Designing a nanobody against a hookworm BMERB domain-containing protein

The binder covers a helical surface of a BMERB domain-containing protein from Ancylostoma ceylanicum, where arginine and lysine side chains lie beside a patch of methionine and phenylalanine. It is a nanobody of 120 residues, with binding loops CDR1, CDR2 and CDR3 set in a framework. All structures and binding effects here come from computation, and none has been measured.

Target: MYYFLVMRPADPGSPNMSNNEQVRSNLLERVGIFRDLEEQYNEEIEAQREELARELVGATVDSPPEILDGLRVRLRLIRVLKRIRRLIMFSRFLAQALADNIDP

Starting design: QVQLQESGGGLVQAGGSLRLSCAASGSTSNIDAMGWYRQAPGKEREFVAGIDDNGFTAYADSVKGRFTISRDNDTVYLQMNSLKPEDTAVYYCAAEDETDYLSNDPFSYWGQGTQVTVSS

Folding the sequences together gives this model.
Amino acid sequence: MYYFLVMRPADPGSPNMSNNEQVRSNLLERVGIFRDLEEQYNEEIEAQREELARELVGATVDSPPEILDGLRVRLRLIRVLKRIRRLIMFSRFLAQALADNIDP
Amino acid sequence: QVQLQESGGGLVQAGGSLRLSCAASGSTSNIDAMGWYRQAPGKEREFVAGIDDNGFTAYADSVKGRFTISRDNDTVYLQMNSLKPEDTAVYYCAAEDETDYLSNDPFSYWGQGTQVTVSS
């Protein structure tokens, strides 16, 4: 997760940036970070989904316990990854909305 | 299997209000989020509002303060106030099934859409 909680002031060459403009800029930077995280989670979910599809070939309710337990772990991982991605997506839209509703 | 049925779209003058509804039916016990997207002609589909099973809500910046999402069981609502011509779009209901392991989409199910047209 994004580690910086305090945004830095604008560069010295931006003399007209107000406090609201600085806060807006910081929120938009967080939006970009969330967007990158969403894509990273998209890629990981896709990789896990592809592996699940391969593992399902030939698996049955009578498969060895090691195989069935491995499938259960992967299903739980995919569920967790999708929940985290949705939380990041909702948080990105919240950050964007806050940024766009700050008066200059 | 989950089916989503939108209703409440129509033609309204700028400044007016509409309330969209989306009823989910079928195997709905695993739905852990619902939301609304919209698509204007020639544009990409965009997120409008979402609500999860803990009541956490999110809104696109373009609709904040004007639109309100709420959920009652398997029905989600979008109250749209102070409508603007730029809100003209087809509005889609979406739902996430927490057991959808085979899709990489943010939401598992989509409605057919309801047209909202806001005239000047």

Residues are numbered sequentially along each chain, without an antibody numbering scheme. Every substitution is in the binder, and each trial is made from, and compared with, the best design so far.

1. Q: What does D105Y do in CDR3? A: Computed binding goes down sharply, and the starting design stays. Binder D105 hydrogen-bonds through its backbone to target R85; with tyrosine, the nanobody cannot be placed reliably. Tyrosine has the same backbone atoms, so the cause may be a change in loop shape or the loss of negative charge near a basic surface.

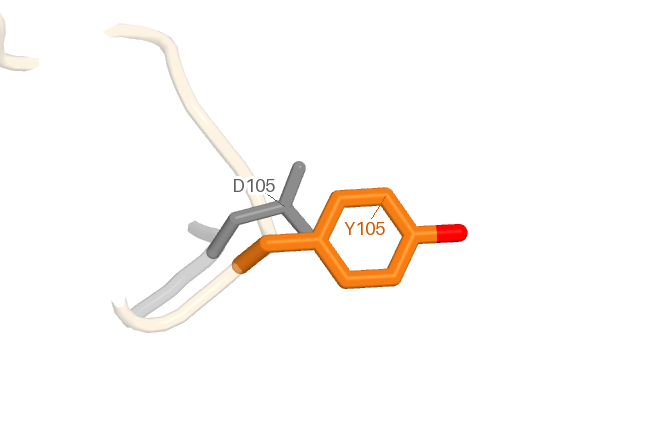
D105Y, overlaid on the earlier pose, with the old side chain gray and the new one orange; target residues, blue in these close-ups, are too distant to appear here. These views use one predicted model apiece and draw its polar contacts as dashes; a bond that most other predictions lack is treated as absent in the text.

2. Q: How does N104D, one position earlier, fare? A: Predicted affinity decreases, so asparagine is retained. Binder N104 rests against target I45 and hydrogen-bonds to R85 and the backbone of N42. The variant's binding position is uncertain. Aspartate is similar in size but lacks the amide's hydrogen-bond donor, which the target backbone may require.

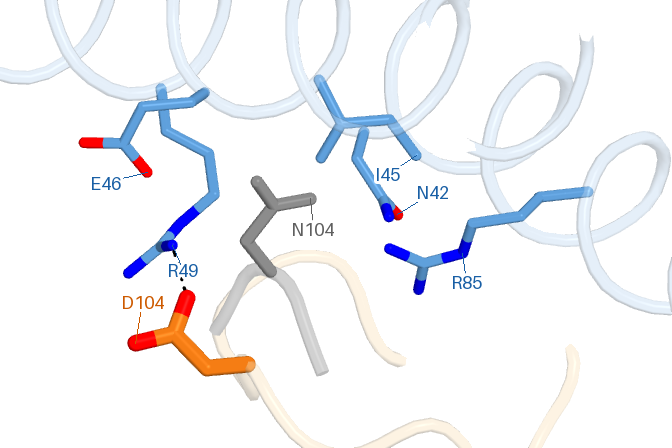
N104D with target N42, I45, E46, R49 and R85.

3. Q: What follows from pairing Y59R in CDR2 with E98P in CDR3? A: Computed binding goes up, and both are carried forward. Binder position 59 only grazes target F93 and A97, before and after. Position 98 trades a salt bridge with target R83 for packing against R79 and R83, while binder D52 and E96 gain contacts with target R86. Proline may steady the loop, but neither substitution is tested alone.

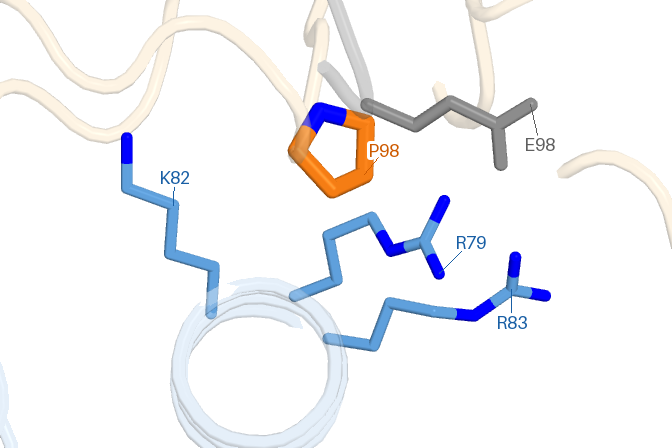
E98P with target R79, K82 and R83.

4. Q: What is the effect of D32W in CDR1? A: There is a large decrease in predicted affinity, and the substitution is dropped. Binder D32 forms salt bridges with target R83 and R86. Tryptophan brings bulk and no charge to this pair of arginines, which plausibly explains why no dependable complex emerges.

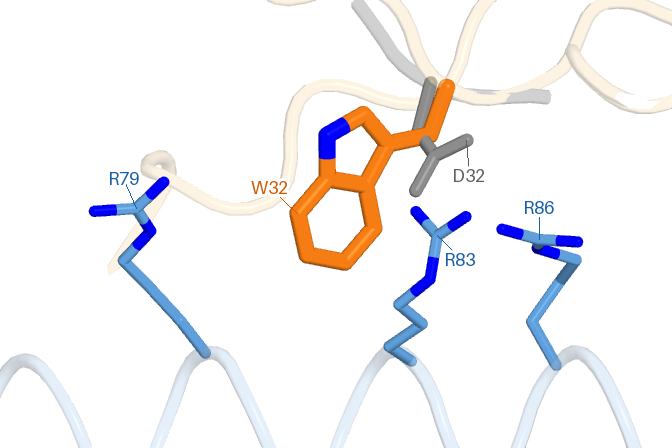
D32W with target R79, R83 and R86.

5. Q: What happens with S103K in CDR3? A: Computed binding goes down steeply, so serine stays. The backbone of binder S103 hydrogen-bonds to target K82, whereas the lysine variant has no well-defined position on the target. A long side chain may not fit this part of the loop.

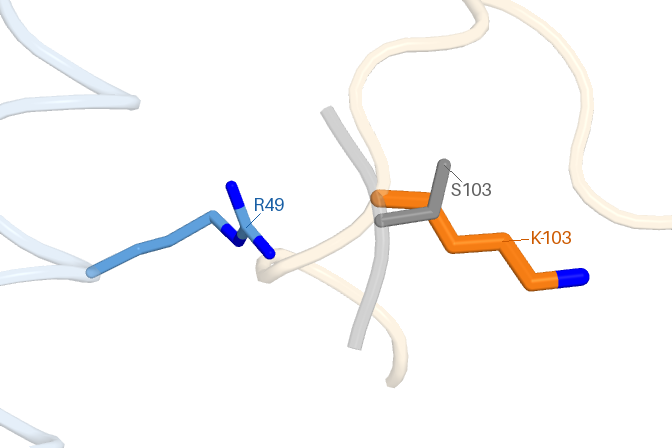
S103K, overlaid on the earlier pose, with target R49.

6. Q: How does the design respond to D100F in CDR3? A: Predicted affinity decreases greatly, and the variant is set aside. Binder D100 makes a backbone hydrogen bond to target K82, and in the starting design it also forms a salt bridge there. With phenylalanine, the model cannot settle on an arrangement. A negative charge beside this lysine may be what is missing.

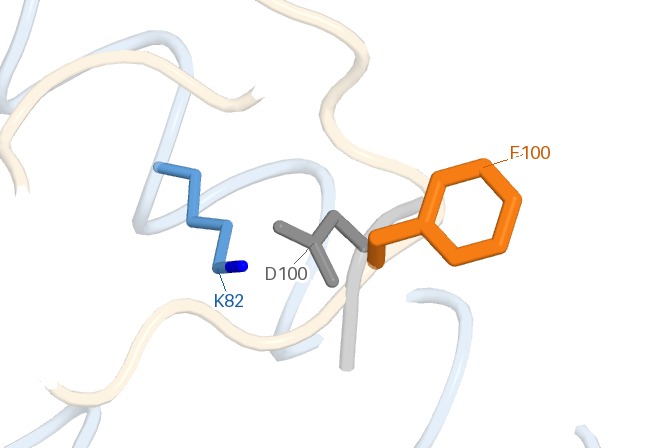
D100F, overlaid on the earlier pose, with target K82.

7. Q: What comes of A58V in CDR2? A: Predicted affinity increases, and valine joins the best design so far. Binder A58 touches only target F90, while valine reaches F90, F93 and L94. Its extra methyl groups probably fill out this hydrophobic patch. Elsewhere, binder D61 gains contact with target N101, and a few contacts lapse, including binder F47 with target F90.

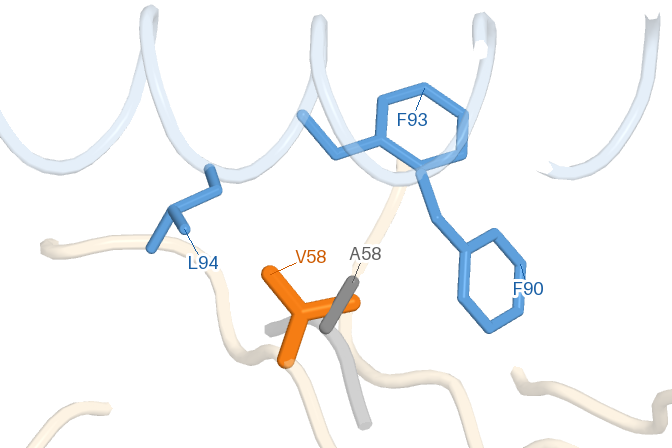
A58V with target F90, F93 and L94.

8. Q: What does S103E do in CDR3? A: Computed binding goes down a long way, and serine again remains. The complex can no longer be modelled with confidence, leaving the backbone bond to target K82 in doubt. Since lysine and glutamate both fare badly, side-chain size or loop shape is a likelier explanation than the sign of the charge.

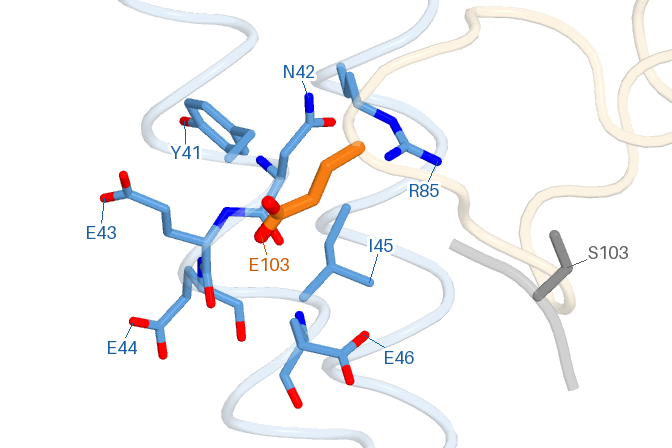
S103E, overlaid on the earlier pose, with target residues Y41 through E46 and R85.

9. Q: How do D32Y in CDR1 and G50F in CDR2 fare together? A: Predicted affinity decreases sharply, and neither is kept. Tyrosine removes the charge that pairs binder D32 with target R83 and R86. Phenylalanine adds a ring where binder G50 just brushes target F90. No reliable binding position results. This echoes D32W, though crowding at position 50 could also be responsible.

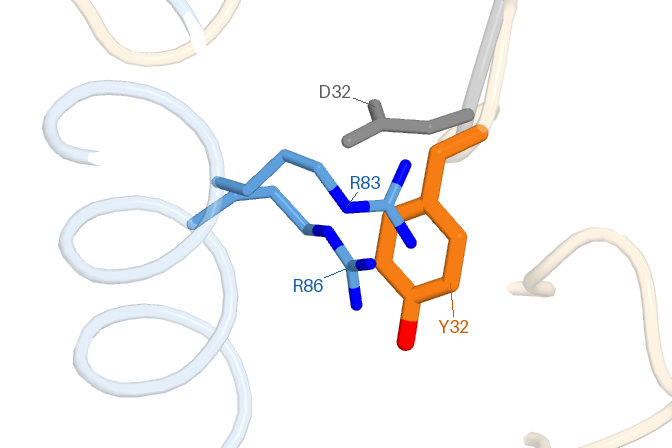
D32Y, overlaid on the earlier pose, with target R83 and R86.

10. Q: What about A33R in CDR1 with I51V in CDR2? A: Down goes computed binding, by a wide margin, and both are discarded. Binder A33 nestles against target R86 and F90, while binder I51 has only a glancing contact with F90. The variant's placement is uncertain. A large positive side chain beside target R86 could cause both crowding and repulsion, but the two substitutions cannot be separated.

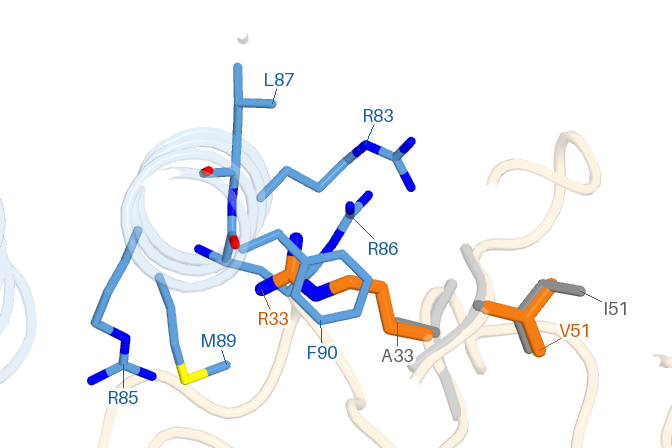
A33R and I51V, overlaid on the earlier pose, with target R83, R85, R86, L87, M89 and F90.

11. Q: What is the result of T99Q in CDR3? A: Predicted affinity decreases greatly, so threonine stays. At binder position 99, both threonine and glutamine lie against target R79, and the contacts do not explain the loss. Threonine's short, branched side chain might help hold the loop in shape.

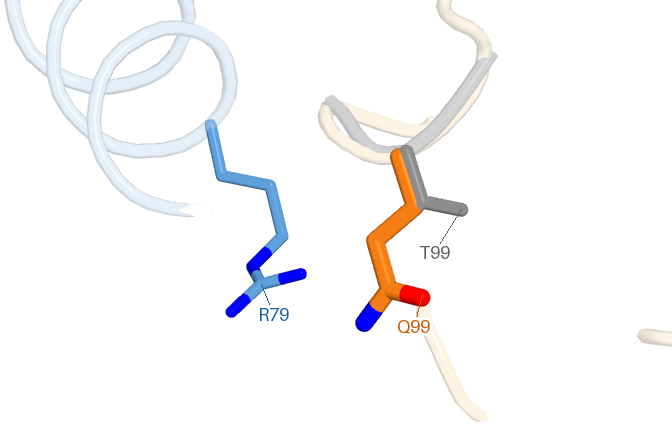
T99Q with target R79.

12. Q: What happens when V58E in CDR2 accompanies D105Q in CDR3? A: Computed binding goes down heavily, and the pair is left behind. Glutamate puts a charge where binder V58 meets target F90, F93 and L94. Glutamine removes one from binder position 105, whose backbone bonds to target R85. Either change could account for the lack of a trustworthy modelled complex.

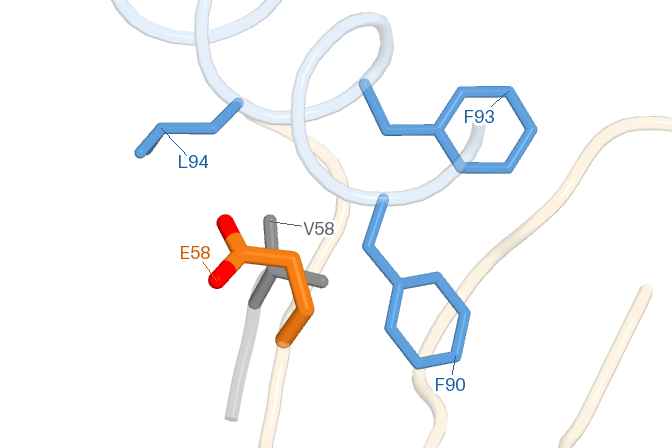
V58E with target F90, F93 and L94.

13. Q: How do D97T and D105E, both in CDR3, affect the design? A: A large decrease in predicted affinity follows, and both aspartates stay. Binder D97 has no stable contact with the target, while D105 has its backbone bond to target R85. The variant cannot be positioned reliably, even with the charge at 105 preserved. The loop may depend on either aspartate for its shape, but this trial cannot tell which.

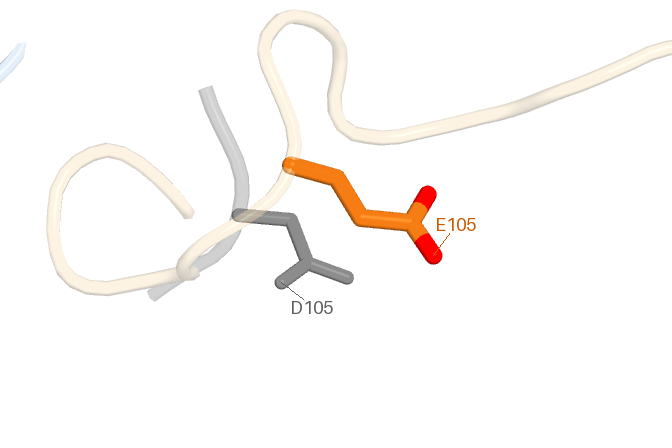
D105E, overlaid on the earlier pose, with no target residue near enough to draw.

14. Q: What does P106Y do in CDR3? A: Computed binding goes up, and tyrosine is carried forward. Binder P106 contacts only target M89. Tyrosine lies against target R85, R86 and M89 and hydrogen-bonds to E38, so both its ring and its hydroxyl probably contribute. Nearby, binder D53 switches its salt bridge from target R83 to R86, and binder D32 loses its bridge to R86.

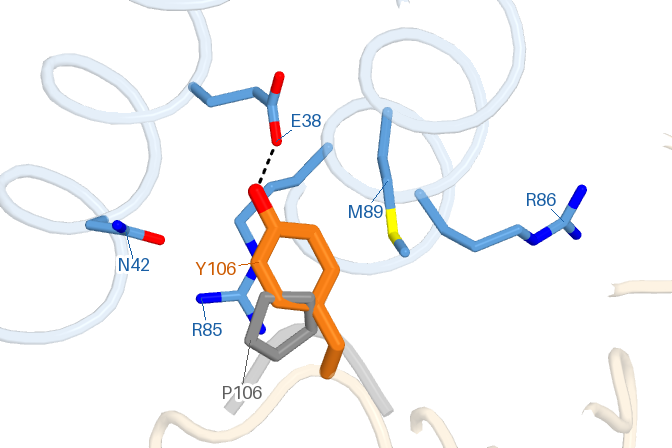
P106Y with target E38, N42, R85, R86 and M89.

15. Q: How does E96D fare in CDR3? A: Predicted affinity decreases, and glutamate is kept. Binder E96 both leans on target R86 and forms a salt bridge with it. Aspartate, one carbon shorter, keeps the bridge but loses the packing, and binder Y106 also loses contact with R86. Side-chain length therefore seems to matter here even when the charge is unchanged.

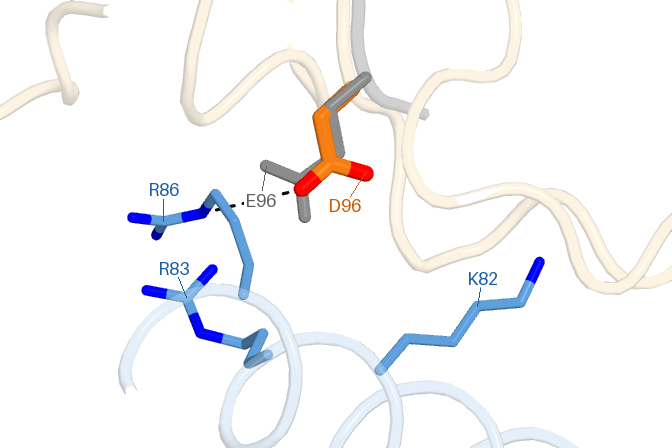
E96D with target K82, R83 and R86.

16. Q: What comes of combining D100N and L102Y in CDR3? A: Computed binding goes down steeply, so neither is adopted. Binder positions 100 and 102 keep their backbone hydrogen bonds to target K82 and R49, respectively, while binder D52 and F56 lose contact with target Y2. Removing the negative charge near target K82 may be costly, though the tyrosine could share responsibility.

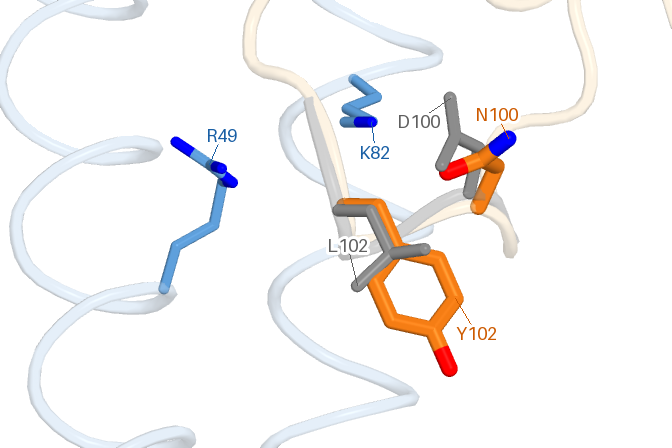
D100N and L102Y with target R49 and K82.

17. Q: What follows from F56L in CDR2 with D100K in CDR3? A: Predicted affinity decreases by a large amount, and both are dropped. Binder F56 sits against target Y2 and Y3, whereas leucine only skims Y2 and F90. Lysine keeps the backbone bond to target K82 but brings a like charge near it. Binder E96 also loses its contacts with target R86. Weaker aromatic packing and repulsion are both plausible causes.

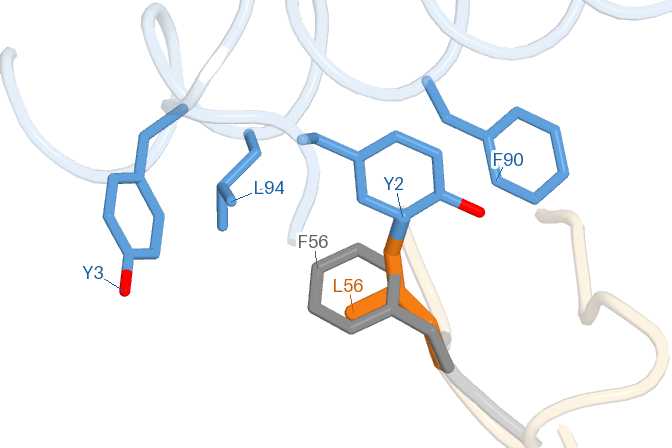
F56L with target Y2, Y3, F90 and L94.

18. Q: What is the effect of L102F in CDR3? A: Computed binding stays about the same, and leucine is retained. Either residue at binder position 102 bonds through its backbone to target R49, and binder D53 loses its salt bridge to target R86 at no evident cost. That a ring is tolerated here points toward D100N as the problem in trial 16, although tyrosine's hydroxyl is not ruled out.

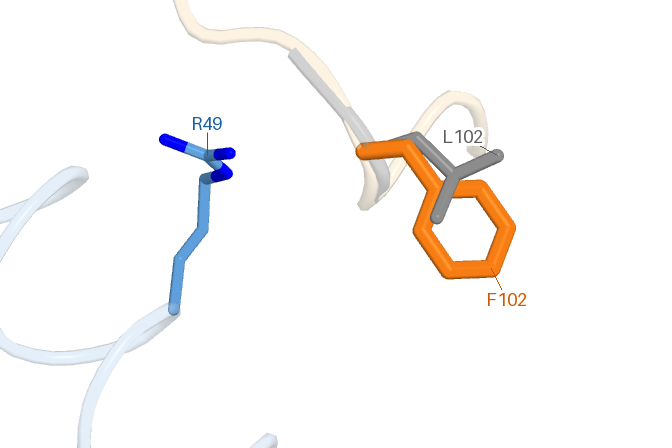
L102F with target R49.

The best design overall is the one from trial 14, carrying A58V, Y59R, E98P and P106Y. Its predicted affinity is far higher than that of the starting design, and its interface is modelled with confidence.

Final design: QVQLQESGGGLVQAGGSLRLSCAASGSTSNIDAMGWYRQAPGKEREFVAGIDDNGFTVRADSVKGRFTISRDNDTVYLQMNSLKPEDTAVYYCAAEDPTDYLSNDYFSYWGQGTQVTVSS

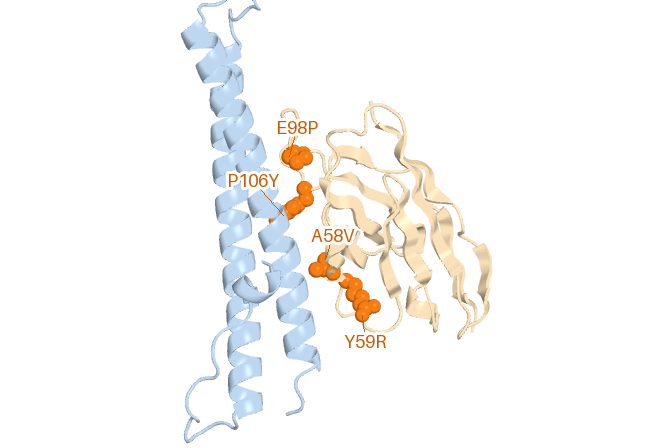
The whole final complex, with the target pale blue, the binder pale orange and the side chains that differ from the start as orange spheres.

For this target, the predictions favor acidic side chains around its R83 and R86, supplied by binder D32, D52 and E96, with glutamate preferred to aspartate at 96. On the hydrophobic patch of target M89, F90 and F93, they favor nonpolar residues such as binder F47 and V58, with valine preferred to alanine. Tyrosine at binder position 106 links that patch to target R85, R86 and E38, while binder F56 covers target Y2 and Y3.

The predictions also favor preserving CDR3 from position 99 to 105, where much of the contact runs through the backbone to target R49, K82 and R85. That means threonine at 99, aspartate at 100 and 105, a small serine at 103 and an amide at 104, with Y101 resting against target L52, L75, I78 and R79. Position 102 accepts leucine or phenylalanine. P98 and R59 are favored only as a pair.

The changes the predictions disfavor most clearly are aromatic rings in place of the aspartates at binder positions 32, 100 and 105, long charged side chains at 103, and glutamine at 99. A positive charge at 33 or 100 and a negative one at 58 also look risky, though each is tried only alongside another substitution.